Interviewer: How does a nanobody grip a mostly helical surface where oily side chains lie among charged ones? The target is a glyoxalase-related protein domain-containing protein from the Pseudomonas aeruginosa group.

Target sequence: MQTIESLKSQAKRLRTHFSAQNIELSHSQTLEAIAVIHGFKDWNTASALSPKKIKYPTTDESVEQLRERFNDMARTYATKPEGSPLSDEEKTEVKILLHQLGVAAKRQQTLS

Starting nanobody: EVQLVESGGGLVQAGGSLRLSCVASGITLSRLATAWYRQPPGNERDWVATIFAGRLFYADSVKGRFTVSRDNAKNTLYLQMNSLEPEDTATYYCWDFTNMIWGQGTLVTVSS

Computed backbone of the complex, before any changes:
């Protein structure tokens, strides 16, 4: 799922790309183009249906507990052929744990 | 002694580039999972980029601009940061998932 900020960033890059080729698109034109590329009717629809920011679940788990879950996941993924794609669900699980680890690790560092 | 030391931070103008290094001593960086995190002023520590089970992962906000890599002979994790934006201003931290340690961080300031 794309956030509103991700879509806007894509539109900015698209506009910059065409400007470098002496083709000037308006901000509105690039937003509409990005919306259509992602399967929305228009930008108003894309912005209404897209989340503002991806929010990851929080946890009270310790750094050690999260590290063990992360290492177990890494071992599981290591059985796949190197470089093979992960599903969107698998990628999301990794990102959730990475976020939770960062929060937990900051808690531990502050206390020490 | 066991430590991670980040370096390469500094002041850079928007659109510029920096390359961060994280050198491990007293331990070997995990071949399974190593990561860069960043902490913007007054905010939580956020995940940025990971080498995980032979795969590269990036936060959406940095995808296409940042590249993580590792030099095992030098026991060093790298983060190449291109097209820097003021929103990239943060202290950048290296994390080694096997040995459960952080570095001290290196400050990156991106001016507009």
């Amino acid at each position: 799922m794309q956030t509103i900020e991700s879509l806007k960033s894509q539109a900015k890059r698209l506009r910059t790309h065409f400007s470098a080729q002496n083709i000037e698109l308006s901000h509105s034109q690039t937003l509409e183009a990005i919306a259509v590329i992602h399967g929305f009717k228009d930008w108003n629809t894309a912005s209404a249906l897209s989340p503002k920011k991806i929010k990851y679940p929080t946890t009270d788990e310790s750094v050690e507990q999260l590290r063990e879950r992360f290492n177990d996941m890494a071992r599981t993924y290591a059985t796949k052929p190197e470089g093979s794609p992960l599903s969107d669900e698998e990628k999301t699980e990794v990102k959730i744990l990475l976020h939770q680890l960062g929060v937990a690790a900051k808690r531990q560092q502050t206390l020490s | 002694e066991v430590q991670l030391v980040e370096s390469g931070g500094g002041l850079v103008q928007a659109g510029g580039s920096l390359r961060l290094s994280c050198v491990a001593s007293g331990i070997t960086l995990s071949r399974l999972a190593t990561a860069w995190y960043r902490q913007p002023p007054g905010n939580e520590r956020d995940w940025v980029a990971t080498i995980f089970a032979g795969r590269l992962f990036y936060a959406d906000s940095v995808k296409g601009r940042f590249t993580v890599s590792r030099d095992n002979a030098k026991n060093t994790l790298y983060l190449q940061m291109n097209s820097l934006e003021p929103e990239d201003t943060a202290t950048y931290y290296c994390w080694d998932f096997t040995n459960m340690i952080w570095g001290q961080g290196t400050l990156v300031t991106v001016s507009s």

Designer: It has to cover the oily parts without stranding polar groups away from water. All structures and binding effects here are computed predictions, not measurements. Numbering runs sequentially along each chain, with no antibody scheme. Each candidate is compared with the reference, the best design so far. Initially that is the starting nanobody, which has no reliable pose.

Interviewer: What happens with F52H/R55G in CDR2?

Designer: It ranks worse. An oily ring becomes polar and a long, charged side chain disappears, but neither design docks convincingly, so contacts cannot explain the drop.

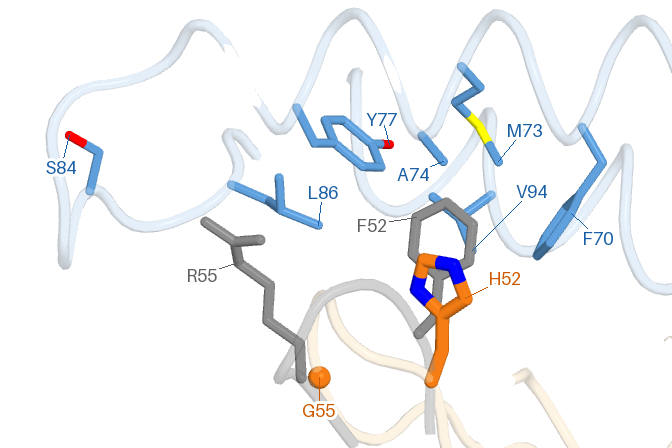
F52H/R55G near target Phe70, Tyr77 and Ser84, with old side chains gray, new ones orange and target residues blue. Here and below, any dashes link polar atoms that lie close in one sampled model; a bond that most other predictions lack is treated as absent in the text.

Interviewer: And L32Y/F52L/T98D?

Designer: Predicted binding is essentially unchanged. CDR1 gains a ring, CDR2 loses one and CDR3 acquires an acid, with the pose still uncertain.

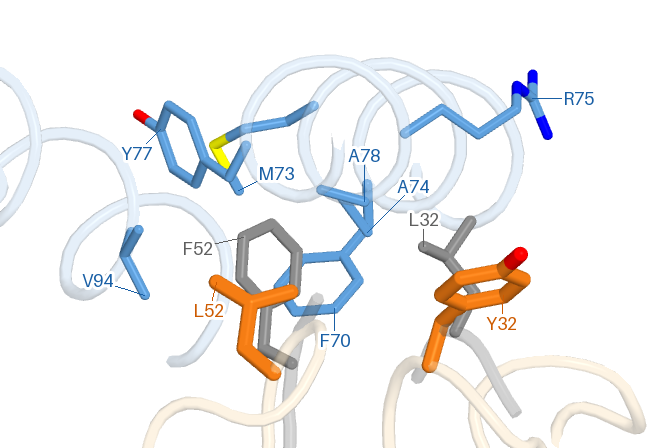
F52L and L32Y beside target Phe70, Arg75 and Tyr77.

Interviewer: What about L32R/F52Y/Y58L/F97G?

Designer: This scores below the reference. It adds a charge and a hydroxyl and removes rings from CDR2 and CDR3. Without a dependable pose, the cause stays open.

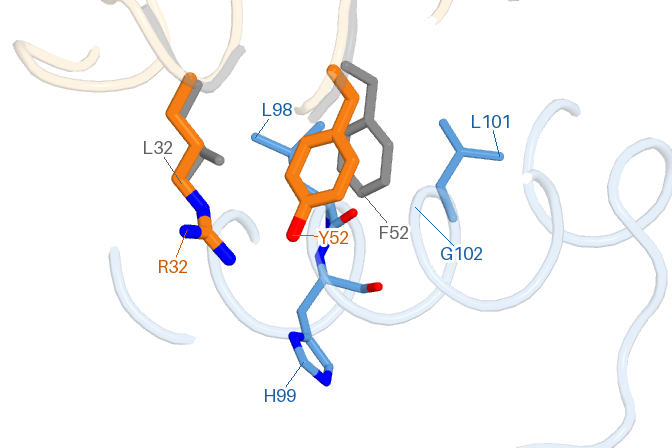
F52Y and L32R near target Leu98, His99 and Leu101, with the old binder laid onto the new pose.

Interviewer: How does R55Y/Y58F fare?

Designer: It ranks about level. CDR2 trades a charge for a ring and sheds a hydroxyl further along, but no clear binding mode appears.

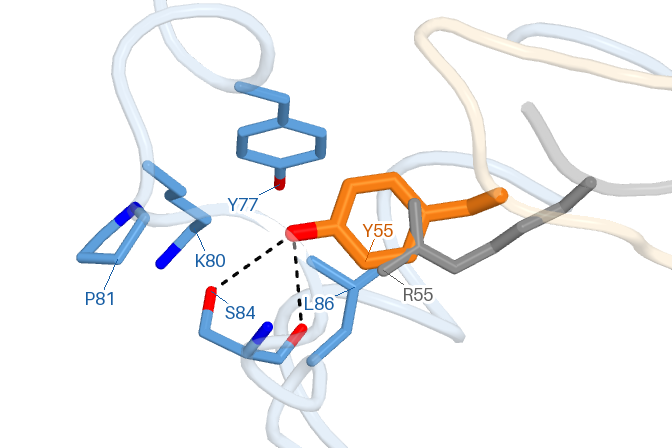
R55Y beside target Tyr77, Ser84 and Leu86.

Interviewer: And R55Y paired with F97Y?

Designer: The predicted effect is roughly neutral. With tyrosines in both CDR2 and CDR3, the nanobody's placement remains unresolved.

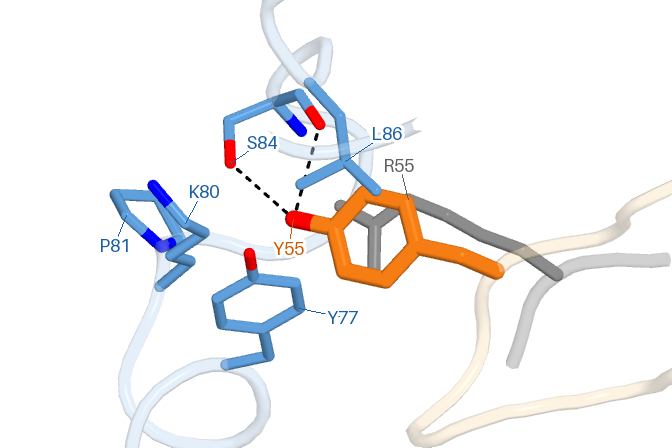
R55Y near target Lys80, Pro81 and Ser84.

Interviewer: What does T50V/M100V do?

Designer: It is predicted to bind far better and becomes the reference. A credible pose emerges, with binder Val50 in CDR2 against target Leu98, and binder Val100 in CDR3 against target Glu64 and Arg67. Valine replaces threonine's hydroxyl with a methyl and is more compact than methionine. Both may ease close packing, though their contributions cannot be separated.

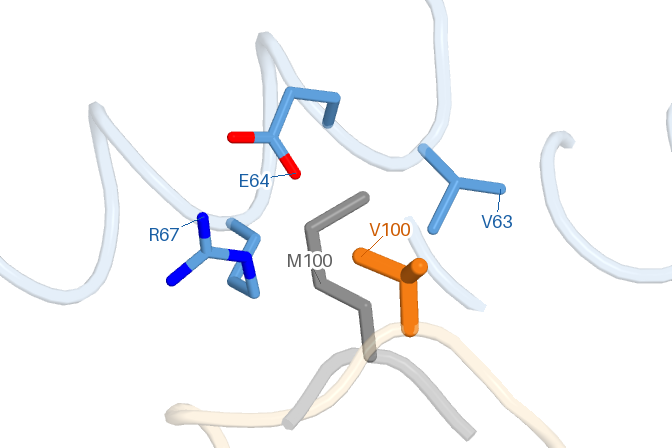
M100V beside target Val63, Glu64 and Arg67.

Interviewer: From there, what about T34V/V50T/A53L/V100M?

Designer: Predicted binding is sharply reduced, and the pose becomes uncertain. In the reference, binder Thr34 has no steady contact, while Ala53 touches target Tyr77 and Ala78. Undoing both valines is a plausible cause, although the other substitutions may contribute.

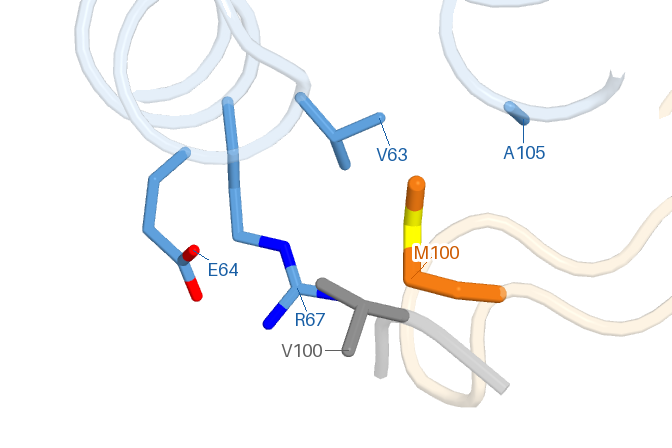
V100M near target Val63, Glu64 and Arg67.

Interviewer: And F52Y/T98L?

Designer: It ranks far worse, with no trustworthy pose. In the reference, binder Phe52 nestles among target Phe70, Met73, Ala74, Tyr77 and Val94, whereas binder Thr98 only grazes target Arg67. A hydroxyl may be costly in that oily pocket, but the new leucine cannot be excluded.

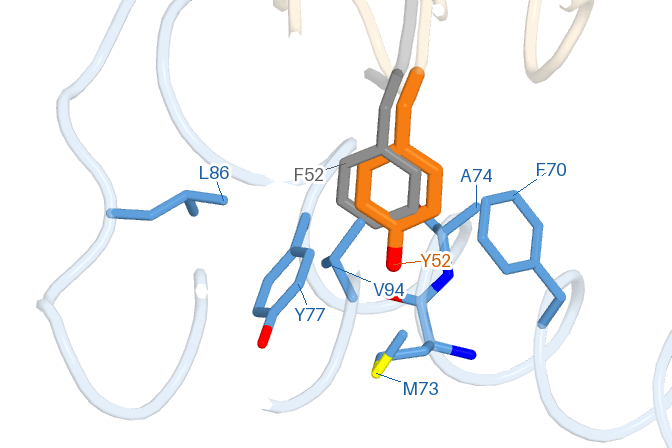
F52Y among target Phe70, Met73, Tyr77 and Val94.

Interviewer: Where does A33G/V50P/F97H land?

Designer: Below the reference. Binder Ala33 in CDR1 rests on target Phe70, which glycine hardly reaches. Pro50 still meets target Leu98. Binder Phe97 covers target Phe70 and Leu101 and hydrogen-bonds through its backbone to Arg67 and Asn71. Histidine keeps bonds to both but loses Leu101, so thinner nonpolar packing may explain the decline.

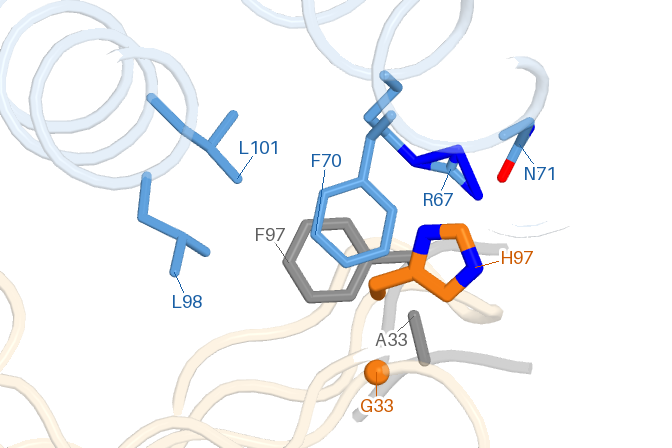
F97H and A33G near target Phe70, Asn71 and Leu101.

Interviewer: What about V50S/F97N?

Designer: Predicted binding is about the same. Binder Ser50 still touches target Leu98. Asn97 gives up the ring's packing but hydrogen-bonds to target Arg67 and Asn71. Binder Phe57 and Trp95 pick up target Lys95 and Phe70, respectively, perhaps compensating. Polar residues can evidently be tolerated at both positions.

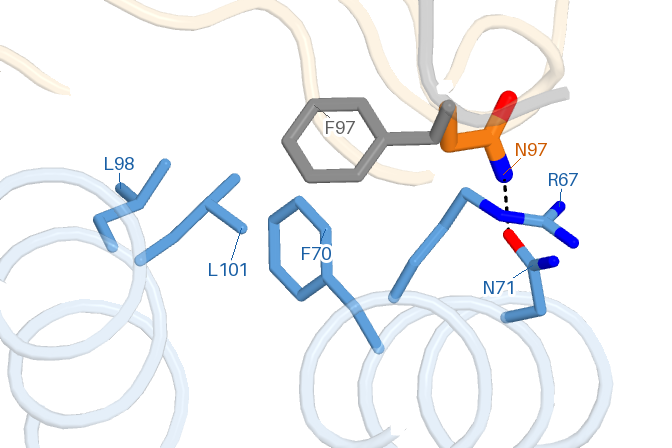
F97N beside target Arg67, Phe70 and Asn71.

Interviewer: How about R55Y/F97L/T98M/N99R?

Designer: The predicted effect is positive, and this is the new reference. Binder Leu97 gives up the backbone bonds but lies against target Phe70 and Leu98. Met98 reaches target Asn71 and Ala74, its backbone bonding to Asn71. Tyr55 keeps target Leu86 and the bond to Ser84's backbone, losing the one to its side chain. Arg99, like the asparagine, only brushes target Arg67.

Binder Trp95 and Val100 also gain target Ala105 and Leu101, respectively. Broader CDR3 packing is a reasonable explanation, though no substitution is isolated.

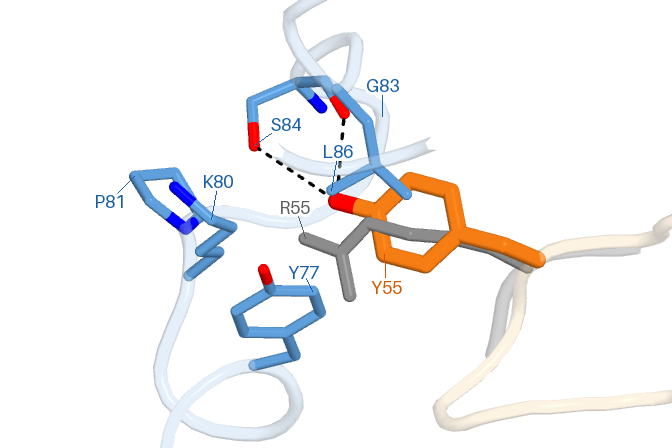
R55Y beside target Tyr77, Ser84 and Leu86.

Interviewer: Next, V50T/F52L/R99N/V100M?

Designer: It scores far below the reference. Binder Thr50 retains target Leu98, but Leu52 misses target Met73, and Met100 keeps Arg67 while losing Val63 and Leu101. Asn99 makes no lasting contact. The bond from binder Asp46 to target His99 also goes, as does binder Leu32's packing. The fit appears to loosen in several places.

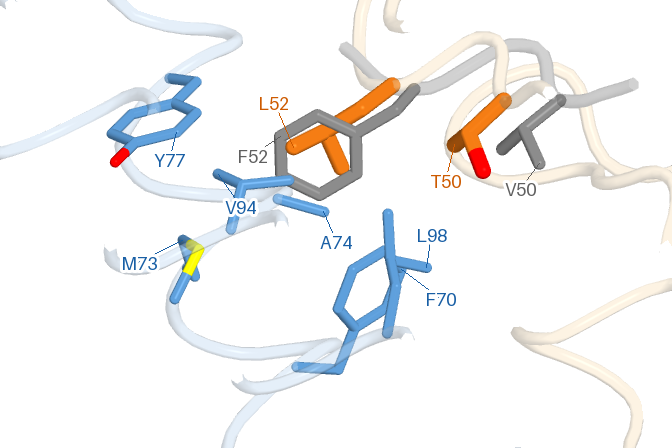
F52L and V50T near target Phe70, Met73 and Leu98.

Interviewer: What follows from V50P/F52G/W95Y/L97F?

Designer: It is predicted to bind much worse and cannot be placed reliably. Glycine removes the binder's pocket-filling Phe52 ring, while tyrosine shrinks Trp95, which covers target Leu101 and Ala105 in the reference. Those losses seem likelier causes than Pro50 or Phe97, both seen in docked designs.

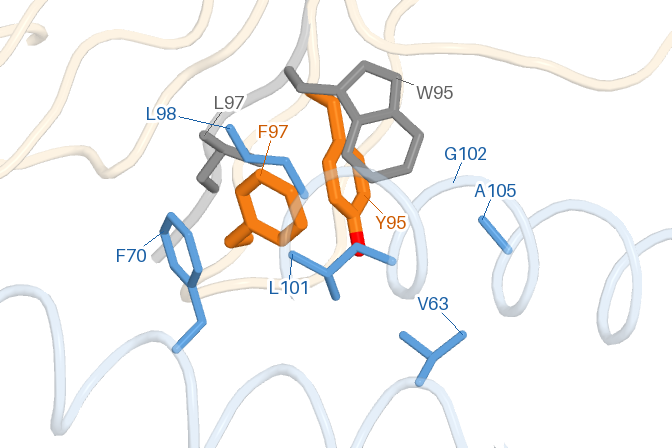
L97F and W95Y near target Phe70, Leu101 and Ala105, with the variant laid onto the earlier pose.

Interviewer: And F52H/Y55T/L97P/V100T?

Designer: The predicted effect is strongly negative, with no convincing pose. Binder His52 and Thr100 put polar atoms where oily side chains had packed, Thr55 shortens the reach toward target Ser84, and Pro97 constrains the CDR3 backbone. Any of these could matter.

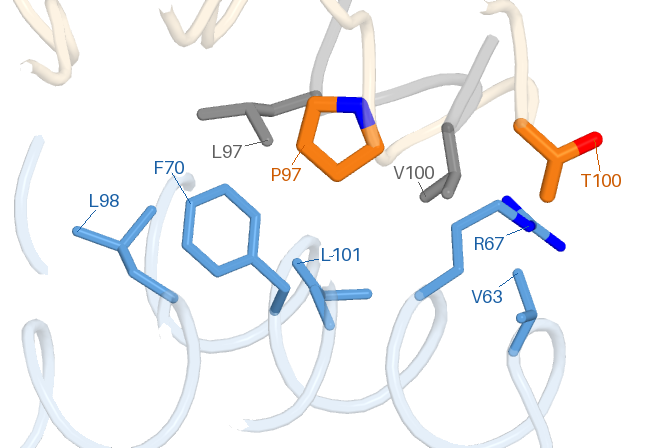
V100T and L97P near target Val63, Phe70 and Leu101, with the variant laid onto the earlier pose.

Interviewer: What about V50I/Y55F/F57Y/L97S?

Designer: It ranks much worse, and docking is uncertain. In the reference, binder Phe57 lies among target Leu86, Lys91, Val94 and Lys95. Adding a hydroxyl there, removing one from binder Tyr55, enlarging Val50 and shrinking Leu97 could each disturb the fit.

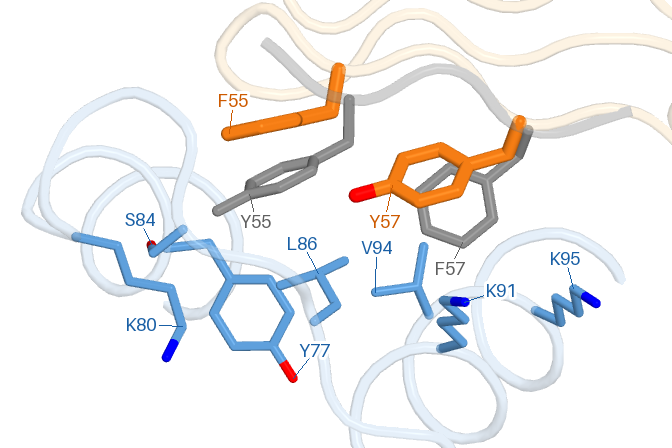
F57Y and Y55F near target Ser84, Leu86 and Lys95, with the variant laid onto the earlier pose.

Interviewer: How does L97F/V100E compare?

Designer: Predicted binding is reduced. Binder Phe97 regains target Leu101 and its backbone bonds to Arg67 and Asn71, but Met98 loses its own bond to Asn71, and Trp95 shifts from target Ala105 to Val63. Binder Glu100 loses Leu101 and sits near target Glu64, where repulsion may outweigh any attraction to Arg67.

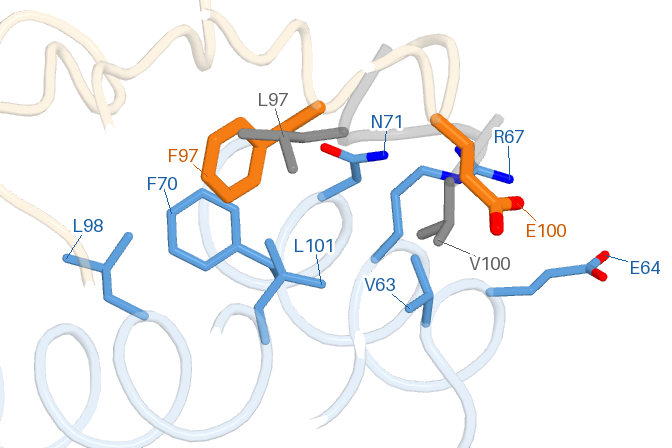
L97F/V100E beside target Glu64, Arg67 and Phe70.

Interviewer: And F52L/L97D/M98F/V100M?

Designer: That scores below the reference. Binder Leu52 again misses target Met73, and Met100 misses Leu101. Asp97 abandons the packing on target Phe70 and Leu98, merely skimming Arg67 and Asn71, while binder Phe98 finds no stable partner. Lost nonpolar contact probably contributes.

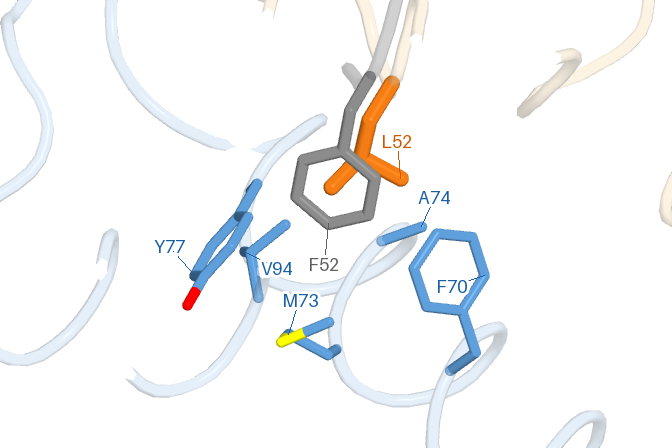
F52L among target Phe70, Met73, Tyr77 and Val94.

Interviewer: What is the effect of Y55G/L97T?

Designer: The predicted effect is negative. Binder Gly55 loses target Ser84 and Leu86. Thr97 exchanges packing on target Phe70 and Leu98 for hydrogen bonds to Arg67 and Asn71, while binder Met98 loses its backbone bond. Since a polar residue at 97 was tolerated earlier, the missing side chain at 55 may be responsible.

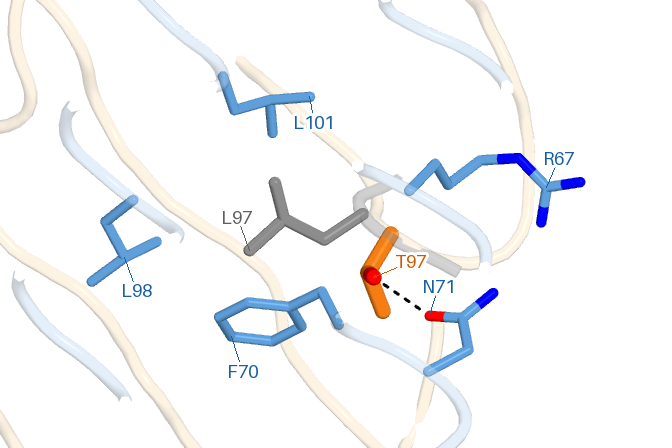
L97T beside target Arg67, Phe70 and Asn71.

Interviewer: And L32R/A53L/Y55R?

Designer: It ranks better and becomes the reference. Binder Arg55 restores the bond to target Ser84's side chain while keeping its backbone and Leu86. Leu53 brings a larger oily surface to target Tyr77 and Ala78, which alanine already touched. Arg32 only skims target Arg75 and Ala78, whereas leucine packed against Ala74 and Arg75. Binder Phe52 gains target Leu86, and Met98 gains Phe70. A snugger CDR2 may explain the gain, but the substitutions share the credit.

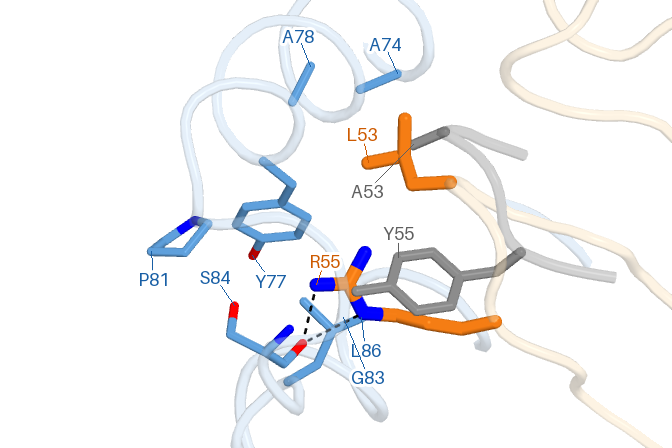
Y55R and A53L beside target Tyr77, Ala78, Ser84 and Leu86.

Interviewer: Which design is best overall?

Designer: That one, which ranks far above the start and has a confidently predicted interface. It carries L32R/T50V/A53L/F97L/T98M/M100V together with N99R, and position 55 is arginine again.

Final sequence: EVQLVESGGGLVQAGGSLRLSCVASGITLSRRATAWYRQPPGNERDWVAVIFLGRLFYADSVKGRFTVSRDNAKNTLYLQMNSLEPEDTATYYCWDLMRVIWGQGTLVTVSS

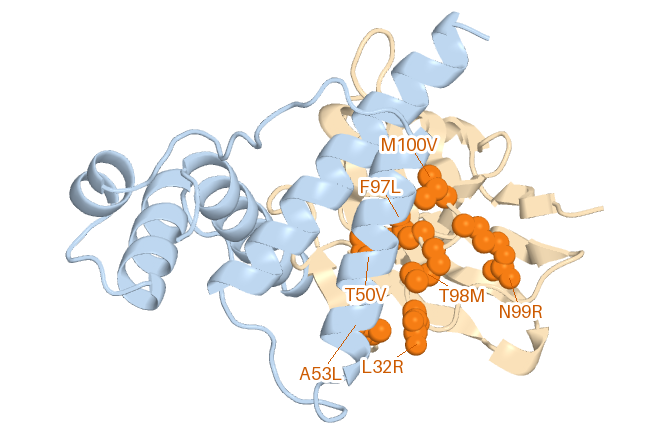
The final complex, with the target pale blue, the binder pale orange and side chains that differ from the start as orange spheres.

Interviewer: So what does this target want from a binder?

Designer: The predictions favor a nonpolar center with hydrogen bonds around it. Binder Phe52 fills the pocket around target Phe70, Met73, Tyr77 and Val94, flanked by oily Leu53 and Phe57. Small Ala33 and Val50 meet target Phe70 and Leu98. In CDR3, Trp95, Leu97, Met98 and compact Val100 extend the packing, although 97, like 50, tolerates some polarity. Position 55 suits a long side chain that can bond to target Ser84.

The unchanged framework also takes part. Binder Tyr37, Arg45 and Asp46 hydrogen-bond to the target's Leu98 backbone, Gln109 and His99, respectively, and binder Trp47 lies against target Lys95, Leu98 and His99.

The predictions disfavor replacing binder Phe52, stripping 55 to glycine, and putting methionine or an acid at 100. Because those substitutions all come in combinations, each warning remains an inference.